# Fitting a minibinder to a DNA endonuclease

The surface in question lies on a DNA endonuclease, where short strands and their neighboring loops present aromatic and aliphatic side chains among polar ones. A 65-residue minibinder covers it with three helices and a loop near its C-terminus. Every structure and effect described here comes from a prediction model, and nothing has been measured.

Target sequence: MIEWKPIEGYEGKYYINQYGQIISHYFKEPRMLSIKSTDNEYLRVNLTRKGKRKRRSIHRLVAETFKPNTTGEDLQINHIDGDKFNNHVDNLEWCTCRDNISHAFEKGLNQNNNRIILTDIETNEETHFISQRRASEYLGQKQNYICRMFSKGINIVESKNGKIYKVKREN

Starting binder: MKNYSPEKRQLIEELAGFLSYIEKMGEDTEKTIEYAKRYQKKHNITEEGLQIALEMMEAGLPINQ

Co-folded model of the target and the binder:
Amino acid sequence: MIEWKPIEGYEGKYYINQYGQIISHYFKEPRMLSIKSTDNEYLRVNLTRKGKRKRRSIHRLVAETFKPNTTGEDLQINHIDGDKFNNHVDNLEWCTCRDNISHAFEKGLNQNNNRIILTDIETNEETHFISQRRASEYLGQKQNYICRMFSKGINIVESKNGKIYKVKREN
Amino acid sequence: MKNYSPEKRQLIEELAGFLSYIEKMGEDTEKTIEYAKRYQKKHNITEEGLQIALEMMEAGLPINQ
């Protein structure tokens, strides 16, 4: 089902859905905004408030509206499938790890760059995950936990239950 | 979405989003039909395309094409 919410700070003027479609009320009747791509960059839209235009990234608007970041940190948003034009909320994740973004730009040669292996230190059992977010959730931690640990150069992580794992990227 | 170009597919998806918004805002049926017809005509959306858009309102937009 398509879900519509007002864009924060533009209530009554702009609405967005979980797919990144935007409706404007600055016209005689509601109007779907045309989305224009610029050279290999994130999709963006011009929003007007009090007579001033601001250029906003659509993926960020979708994530802020449907997946609010409650940590207060200056997080970036990653496209899980690597397609910058797929701004569906289920394809977006909050992350501070810049390595994860670099993986998204490497084409089919590094298809496993976002995959994570957790190795239980006690049993040596390996569990594979398609993303850092899912590995973090498996550990019972915040979704950006593994991203933060990688940014600190740490490759030993802990579940909420106290279990210890070795973590690595599957590339 | 068999024989539709990527541009036509996007227009059908936009029609689906637009109609879902008008329905959620509680517009009467007459206005909703009027909006749909103007959008369909402006973008040359066929009756088949309109049917697909109505189905997308319930099922959601395709993520993987």

Each mutant is made from, and compared with, the best design so far, called the parent sequence.

## Around the target's N-terminus and central patch

Problem: What happens when binder Met57, in helix 3, changes to Phe?

Solution: Predicted affinity is much lower, and no reliable pose emerges. Met57 only grazes target Met1 and Ile2. A rigid ring may not fit where a flexible chain does.

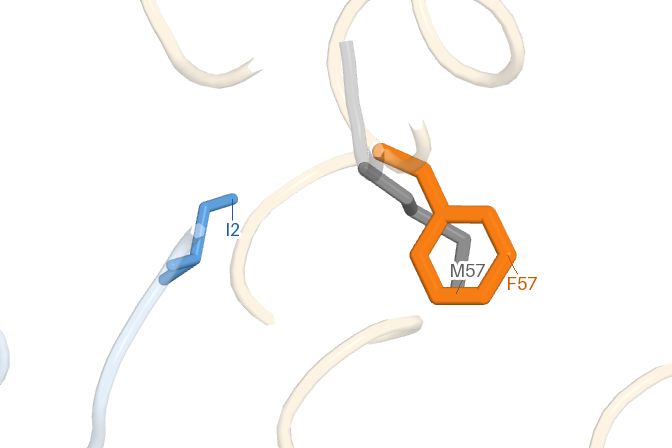
Met57 to Phe beside target Ile2, with the old side chain gray, the new one orange and the target blue. These views use one predicted model apiece and draw its polar contacts as dashes; the text follows the consensus of the predictions, so the two can differ.

Problem: What if binder helix 1 takes Gly17 to His, Ser20 to Tyr and Tyr21 to Trp?

Solution: The set is predicted to impair binding severely, leaving the pose uncertain. In the parent, Gly17 lies close to the target, Ser20 touches target Ile2 and hydrogen-bonds to Trp4, and Tyr21 nestles among Trp4, Tyr15, Ile23, His25 and Pro30. Three larger residues probably crowd this face, though none can be blamed individually.

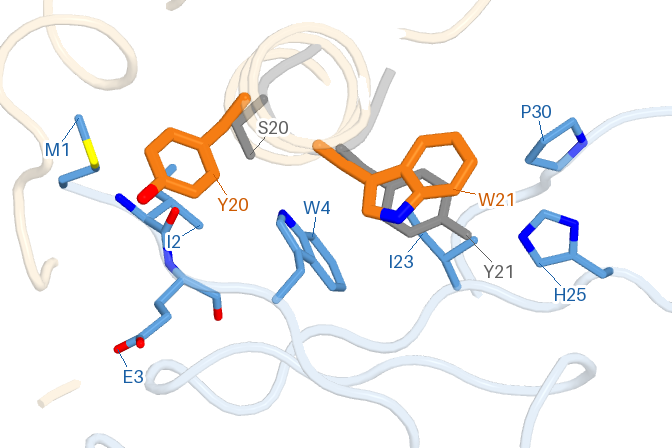
Tyr21 to Trp and Ser20 to Tyr, overlaid on the parent's pose, near target Ile2, Trp4, Ile23, His25 and Pro30.

Problem: How does Gly60 to Ile, in the binder's C-terminal loop, fare?

Solution: It is predicted to destabilize the complex greatly, with no dependable placement. Gly60 skims target Met1, Ile2 and Tyr19. A branched side chain may lack room, or prevent a turn that glycine allows.

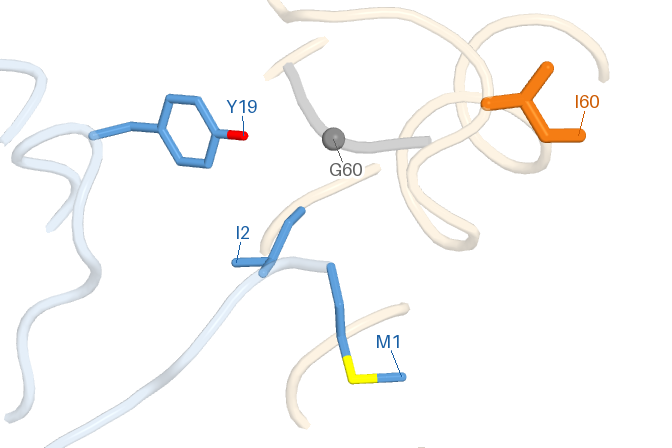
Gly60 to Ile, overlaid on the parent's pose, with target Met1, Ile2 and Tyr19.

Problem: What follows from Glu14 to Ser in binder helix 1, Tyr39 to Phe in helix 2 and Ile63 to Glu in the C-terminal loop?

Solution: Predicted affinity is far lower, and the pose is unresolved. In the parent, Glu14 rests against target Met32 and Ile63 against His88, while Tyr39 has no lasting contact. Shortening the first and putting a charge on the second could each cost packing.

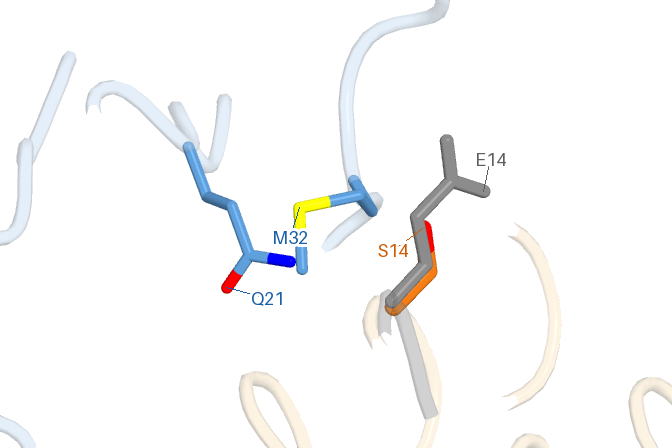
Glu14 to Ser, overlaid on the parent's pose, with target Gln21 and Met32.

Problem: And binder Ile22 to Met in helix 1, with Tyr39 to Phe and the loop edit Leu61 to Ala?

Solution: This mutant is predicted to weaken binding, and its placement is doubtful. Ile22 only brushes target Pro30, but Leu61 fits against Ile2, Tyr19 and Gln21, with a backbone hydrogen bond to Tyr19. Losing that leucine's nonpolar bulk is a plausible cause, though it is not tested alone.

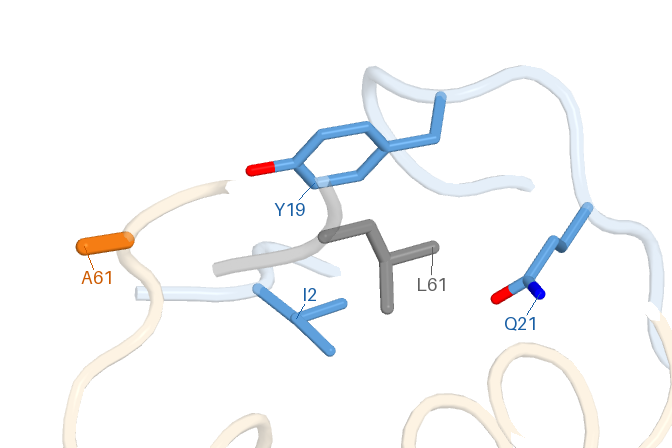
Leu61 to Ala, overlaid on the parent's pose, with target Ile2, Tyr19 and Gln21.

## Along helix 1 and across to helix 2

Problem: What does Lys24 to Ile do in binder helix 1?

Solution: It is predicted to impair binding sharply, without a trustworthy pose. Lys24 makes only glancing contact with target Ile2 and Glu3. Isoleucine's branch near the backbone may fit poorly, and any attraction to Glu3 would disappear.

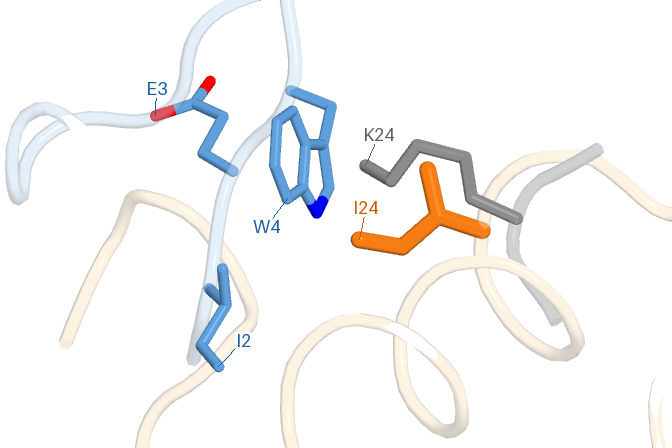
Lys24 to Ile, overlaid on the parent's pose, with target Ile2, Glu3 and Trp4.

Problem: Does binder Leu19 to Ile, in the same helix, matter?

Solution: Predicted affinity is higher, and this mutant becomes the parent sequence. Neither side chain keeps contact with the target, so the interface offers no explanation. Packing within the binder may change.

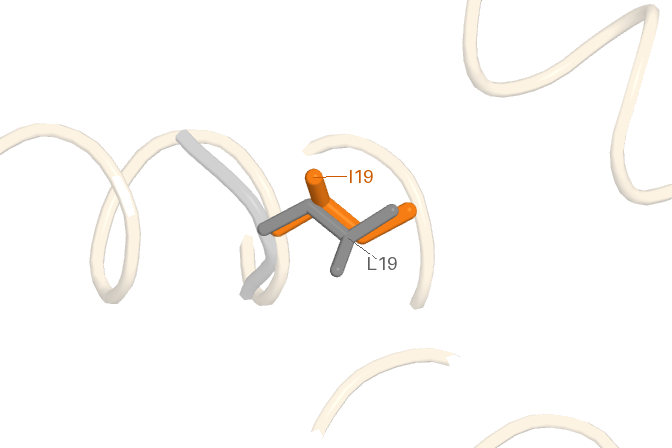
Leu19 to Ile, with no target residue near enough to draw.

Problem: What about reversing a charge on binder helix 1, Glu23 to Lys?

Solution: The edit is predicted to stabilize the complex and is carried forward. Again, neither residue touches the target consistently. A more favorable charge distribution is possible, but the contacts do not show it.

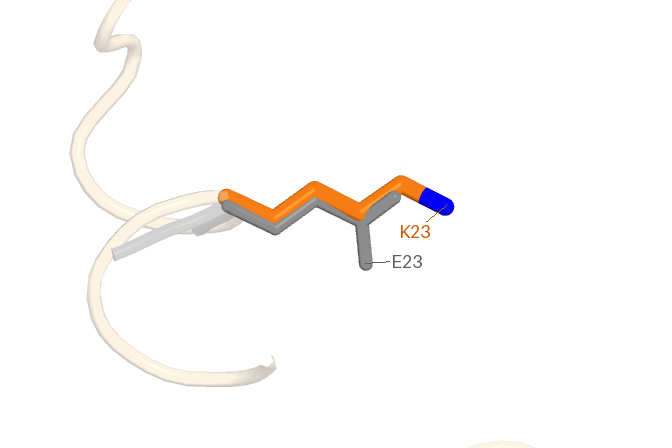
Glu23 to Lys, with no target residue within drawing range.

Problem: How does the binder respond to Tyr21 to Ile, together with Tyr35 to His and Arg38 to Ser in helix 2?

Solution: Predicted affinity is much lower, and no convincing pose is found. The edits remove the ring from the target's Trp4 patch and alter both partners of target Glu29: Tyr35, which leans on it, and Arg38, which forms a salt bridge. Either loss could matter.

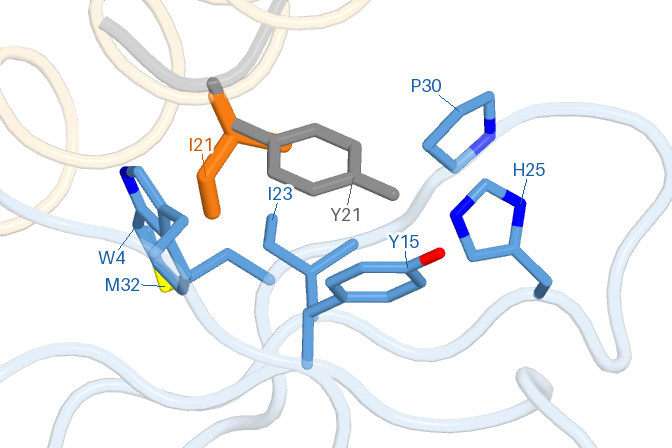
Tyr21 to Ile, overlaid on the parent's pose, among target Trp4, Tyr15, Ile23, His25 and Pro30.

Problem: What comes of another reversal in binder helix 1, Glu13 to Lys?

Solution: Predicted affinity is about the same, so the parent stays. Both residues make a backbone hydrogen bond to target Gln21, which would explain the indifference to charge. Binder Phe18 also picks up contact with target Ile23.

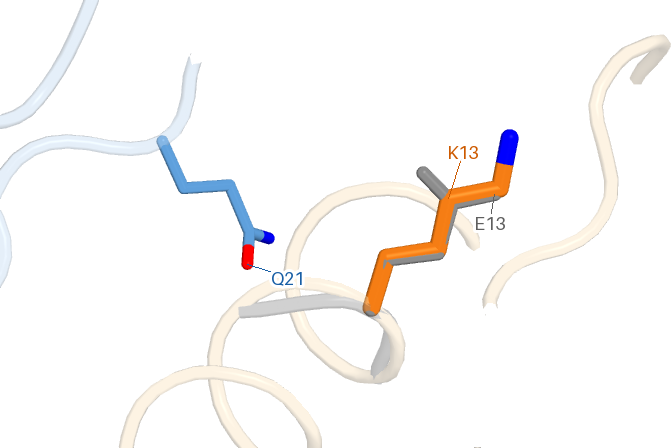
Glu13 to Lys beside target Gln21.

Problem: Suppose Glu13 to Lys comes with Tyr21 to Phe and Lys24 to Phe on the same binder helix?

Solution: The combination is predicted to strengthen binding, and all three edits enter the parent sequence. Lys13 keeps the bond to target Gln21. Phe21 loses the tyrosine's contact and hydrogen bond with His25 but retains Trp4, Tyr15, Ile23 and Pro30. Lys24, which lies against Trp4 in the outgoing parent, gives way to a ring that reaches Tyr15 too. Binder Phe18 gains contact with target Pro30, and binder Ile63 with Asn86.

Since Lys13 alone is neutral, the gain probably comes from one or both phenylalanines, whose flat faces suit this aromatic patch.

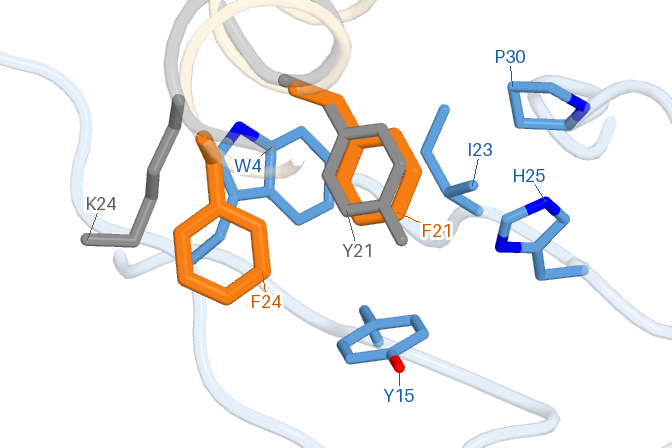
Tyr21 to Phe and Lys24 to Phe with target Trp4, Tyr15, Ile23, His25 and Pro30.

## The outer surface and the contact face of helix 1

Problem: Does Gln51 to Lys in binder helix 3 make a difference?

Solution: Predicted binding is essentially unchanged, and the edit is not kept. Neither residue engages the target, so the added charge has no evident partner there.

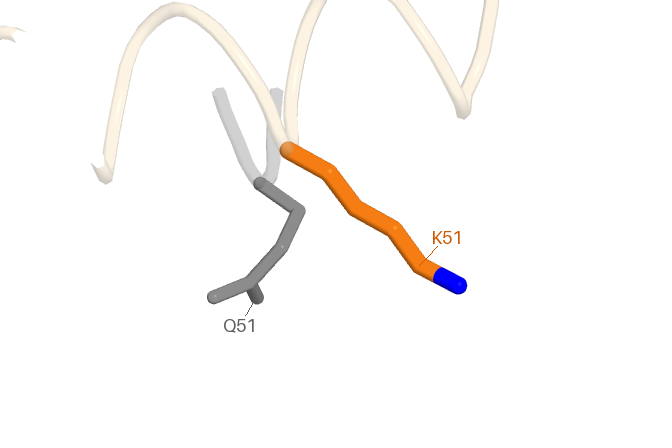
Gln51 to Lys, with no target residue close enough to show.

Problem: What of binder Lys8 to Gln and Ile22 to Leu in helix 1, plus Ala59 to Lys in helix 3?

Solution: Predicted affinity holds roughly level, and the parent stands. Positions 8 and 59 make no steady target contact, while Leu22 settles against target Pro30, which Ile22 only skims. An added contact need not bring a predicted gain.

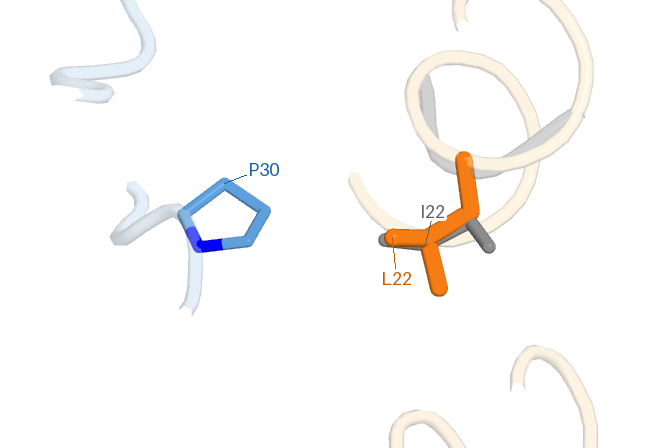
Ile22 to Leu beside target Pro30.

Problem: How do Ala16 to Ser, Gly17 to Ala and Ile22 to Met play out in binder helix 1?

Solution: Together they are predicted to destabilize the complex substantially. Ser16 still grazes target Ile2, Ala17 now presses on Trp4, and Met22 loses touch with Pro30. Binder Phe18 gains target Ile23, Arg31 and Met32, but binder Lys13 and Leu61 both lose Gln21. This suggests a shifted helix, perhaps pushed by the new methyl at 17, although that edit is not isolated.

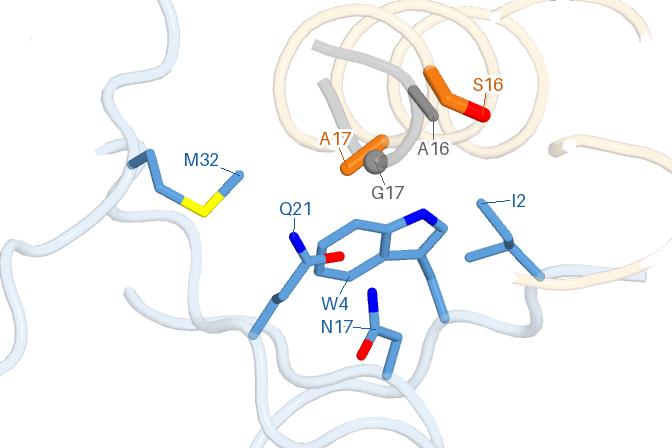
Gly17 to Ala and Ala16 to Ser with target Ile2, Trp4, Asn17, Gln21 and Met32.

Problem: What results from binder Lys13 to Arg, Ser20 to Met and Phe24 to Gly?

Solution: Predicted affinity is far lower. Arg13 preserves the bond to target Gln21. Met20 spreads over Met1, Ile2 and Trp4 but loses serine's hydrogen bond, and Gly24 gives up Trp4 and Tyr15. Binder Met25 reaches target His25, while binder Ile63 leaves Tyr19. The new packing apparently cannot offset the losses, and glycine may also loosen the helix.

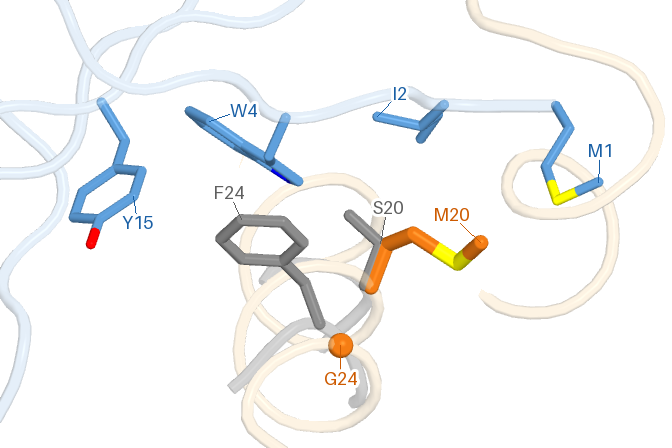
Ser20 to Met and Phe24 to Gly with target Met1, Ile2, Trp4 and Tyr15.

Problem: What does binder Ala59 to Lys do by itself?

Solution: It has no appreciable predicted effect and is set aside. This helix 3 position makes no sustained contact with the target as either residue.

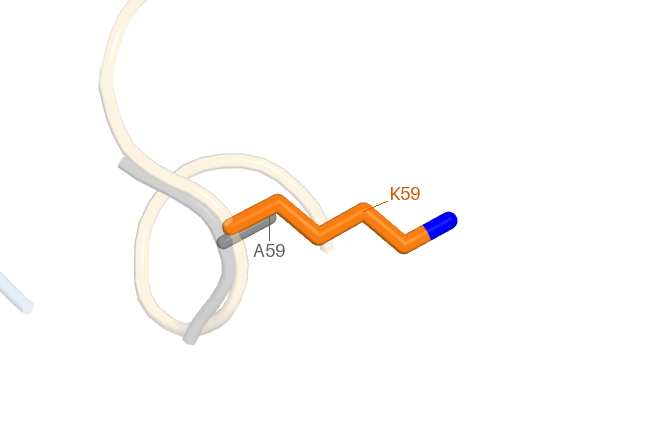
Ala59 to Lys, with no target residue near enough to appear.

Problem: Where do binder Phe18 to Gln, Phe21 to Tyr and Phe24 to Ile lead?

Solution: They are predicted to weaken binding. Gln18 trades packing on target Pro30 for hydrogen bonds to the backbone of Pro30 and Met32, and Tyr21 recovers the bond to His25. Ile24, however, only brushes Ile2 and Trp4. Binder Tyr35 also loses target Glu29, and binder Ile63 loses Tyr19. The added hydrogen bonds seem not to repay the lost packing.

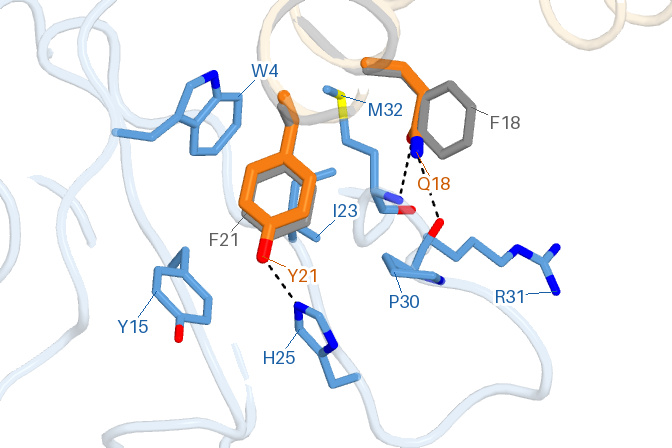
Phe21 to Tyr and Phe18 to Gln with target Trp4, Tyr15, His25, Pro30 and Met32.

## The rim of the interface

Problem: What is the effect of Glu27 to Leu, in the binder loop after helix 1?

Solution: Predicted affinity stays much as it is, and the parent is retained. Neither side chain holds a target contact. Nearby, binder Met25 gains target His25, to no evident benefit.

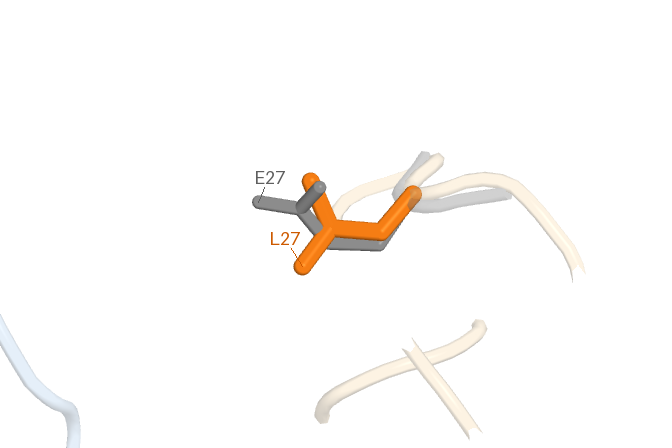
Glu27 to Leu, with no target residue in drawing range.

Problem: How does binder helix 3 take Glu58 to Gly?

Solution: The complex is predicted to be about as stable as before, and the edit is not adopted. Both residues merely graze target Met1, suggesting that the glutamate contributes little.

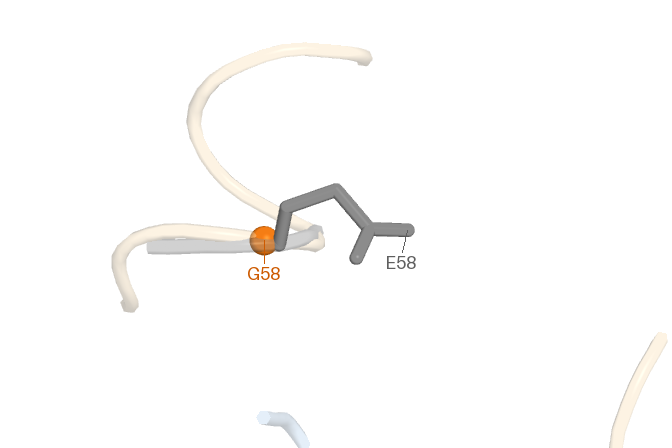
Glu58 to Gly, with no target residue close enough to draw.

## What this target wants

The best design carries Glu13 to Lys, Leu19 to Ile, Tyr21 to Phe, Glu23 to Lys and Lys24 to Phe. Its predicted affinity is much higher than the starting binder's, and its interface is modelled with confidence.

Best design: MKNYSPEKRQLIKELAGFISFIKFMGEDTEKTIEYAKRYQKKHNITEEGLQIALEMMEAGLPINQ

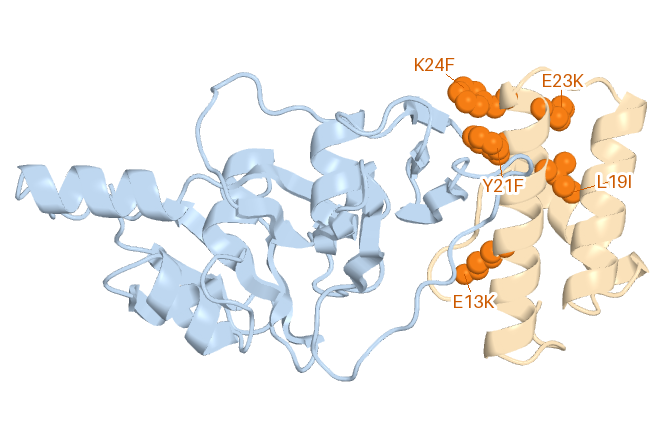
The whole complex, with the target pale blue, the binder pale orange and the side chains that differ from the start as orange spheres.

The predictions favor an aromatic face on helix 1. Binder Phe21 covers target Trp4, Tyr15, Ile23 and Pro30, Phe24 adds to the packing on Trp4 and Tyr15, and Phe18 and Met25 lie on Pro30. Small residues appear to let that face sit close: Gly17, and Ser20 with its hydrogen bond to target Trp4. Position 13 bonds to target Gln21 through backbone and tolerates either charge.

Around this center, the favored design keeps binder Tyr35 and the positive Arg38 at target Glu29, and Glu14 and Tyr39 against target Met32. Its loop uses nonpolar side chains, with Leu61 on target Ile2, Tyr19 and Gln21, and Ile63 on Tyr19, Asn86 and His88. Binder Ile19 and Lys23 are each predicted to help without steady target contact.

Taken singly, Phe at binder position 57, Ile at 60 and Ile in place of Lys24 are strongly disfavored. The predictions also argue against enlarging 17 or 20, removing rings at 18, 21 or 24, putting Trp at 21, trimming Leu61, charging 63 or giving up the partners of target Glu29, though that evidence comes from combined edits.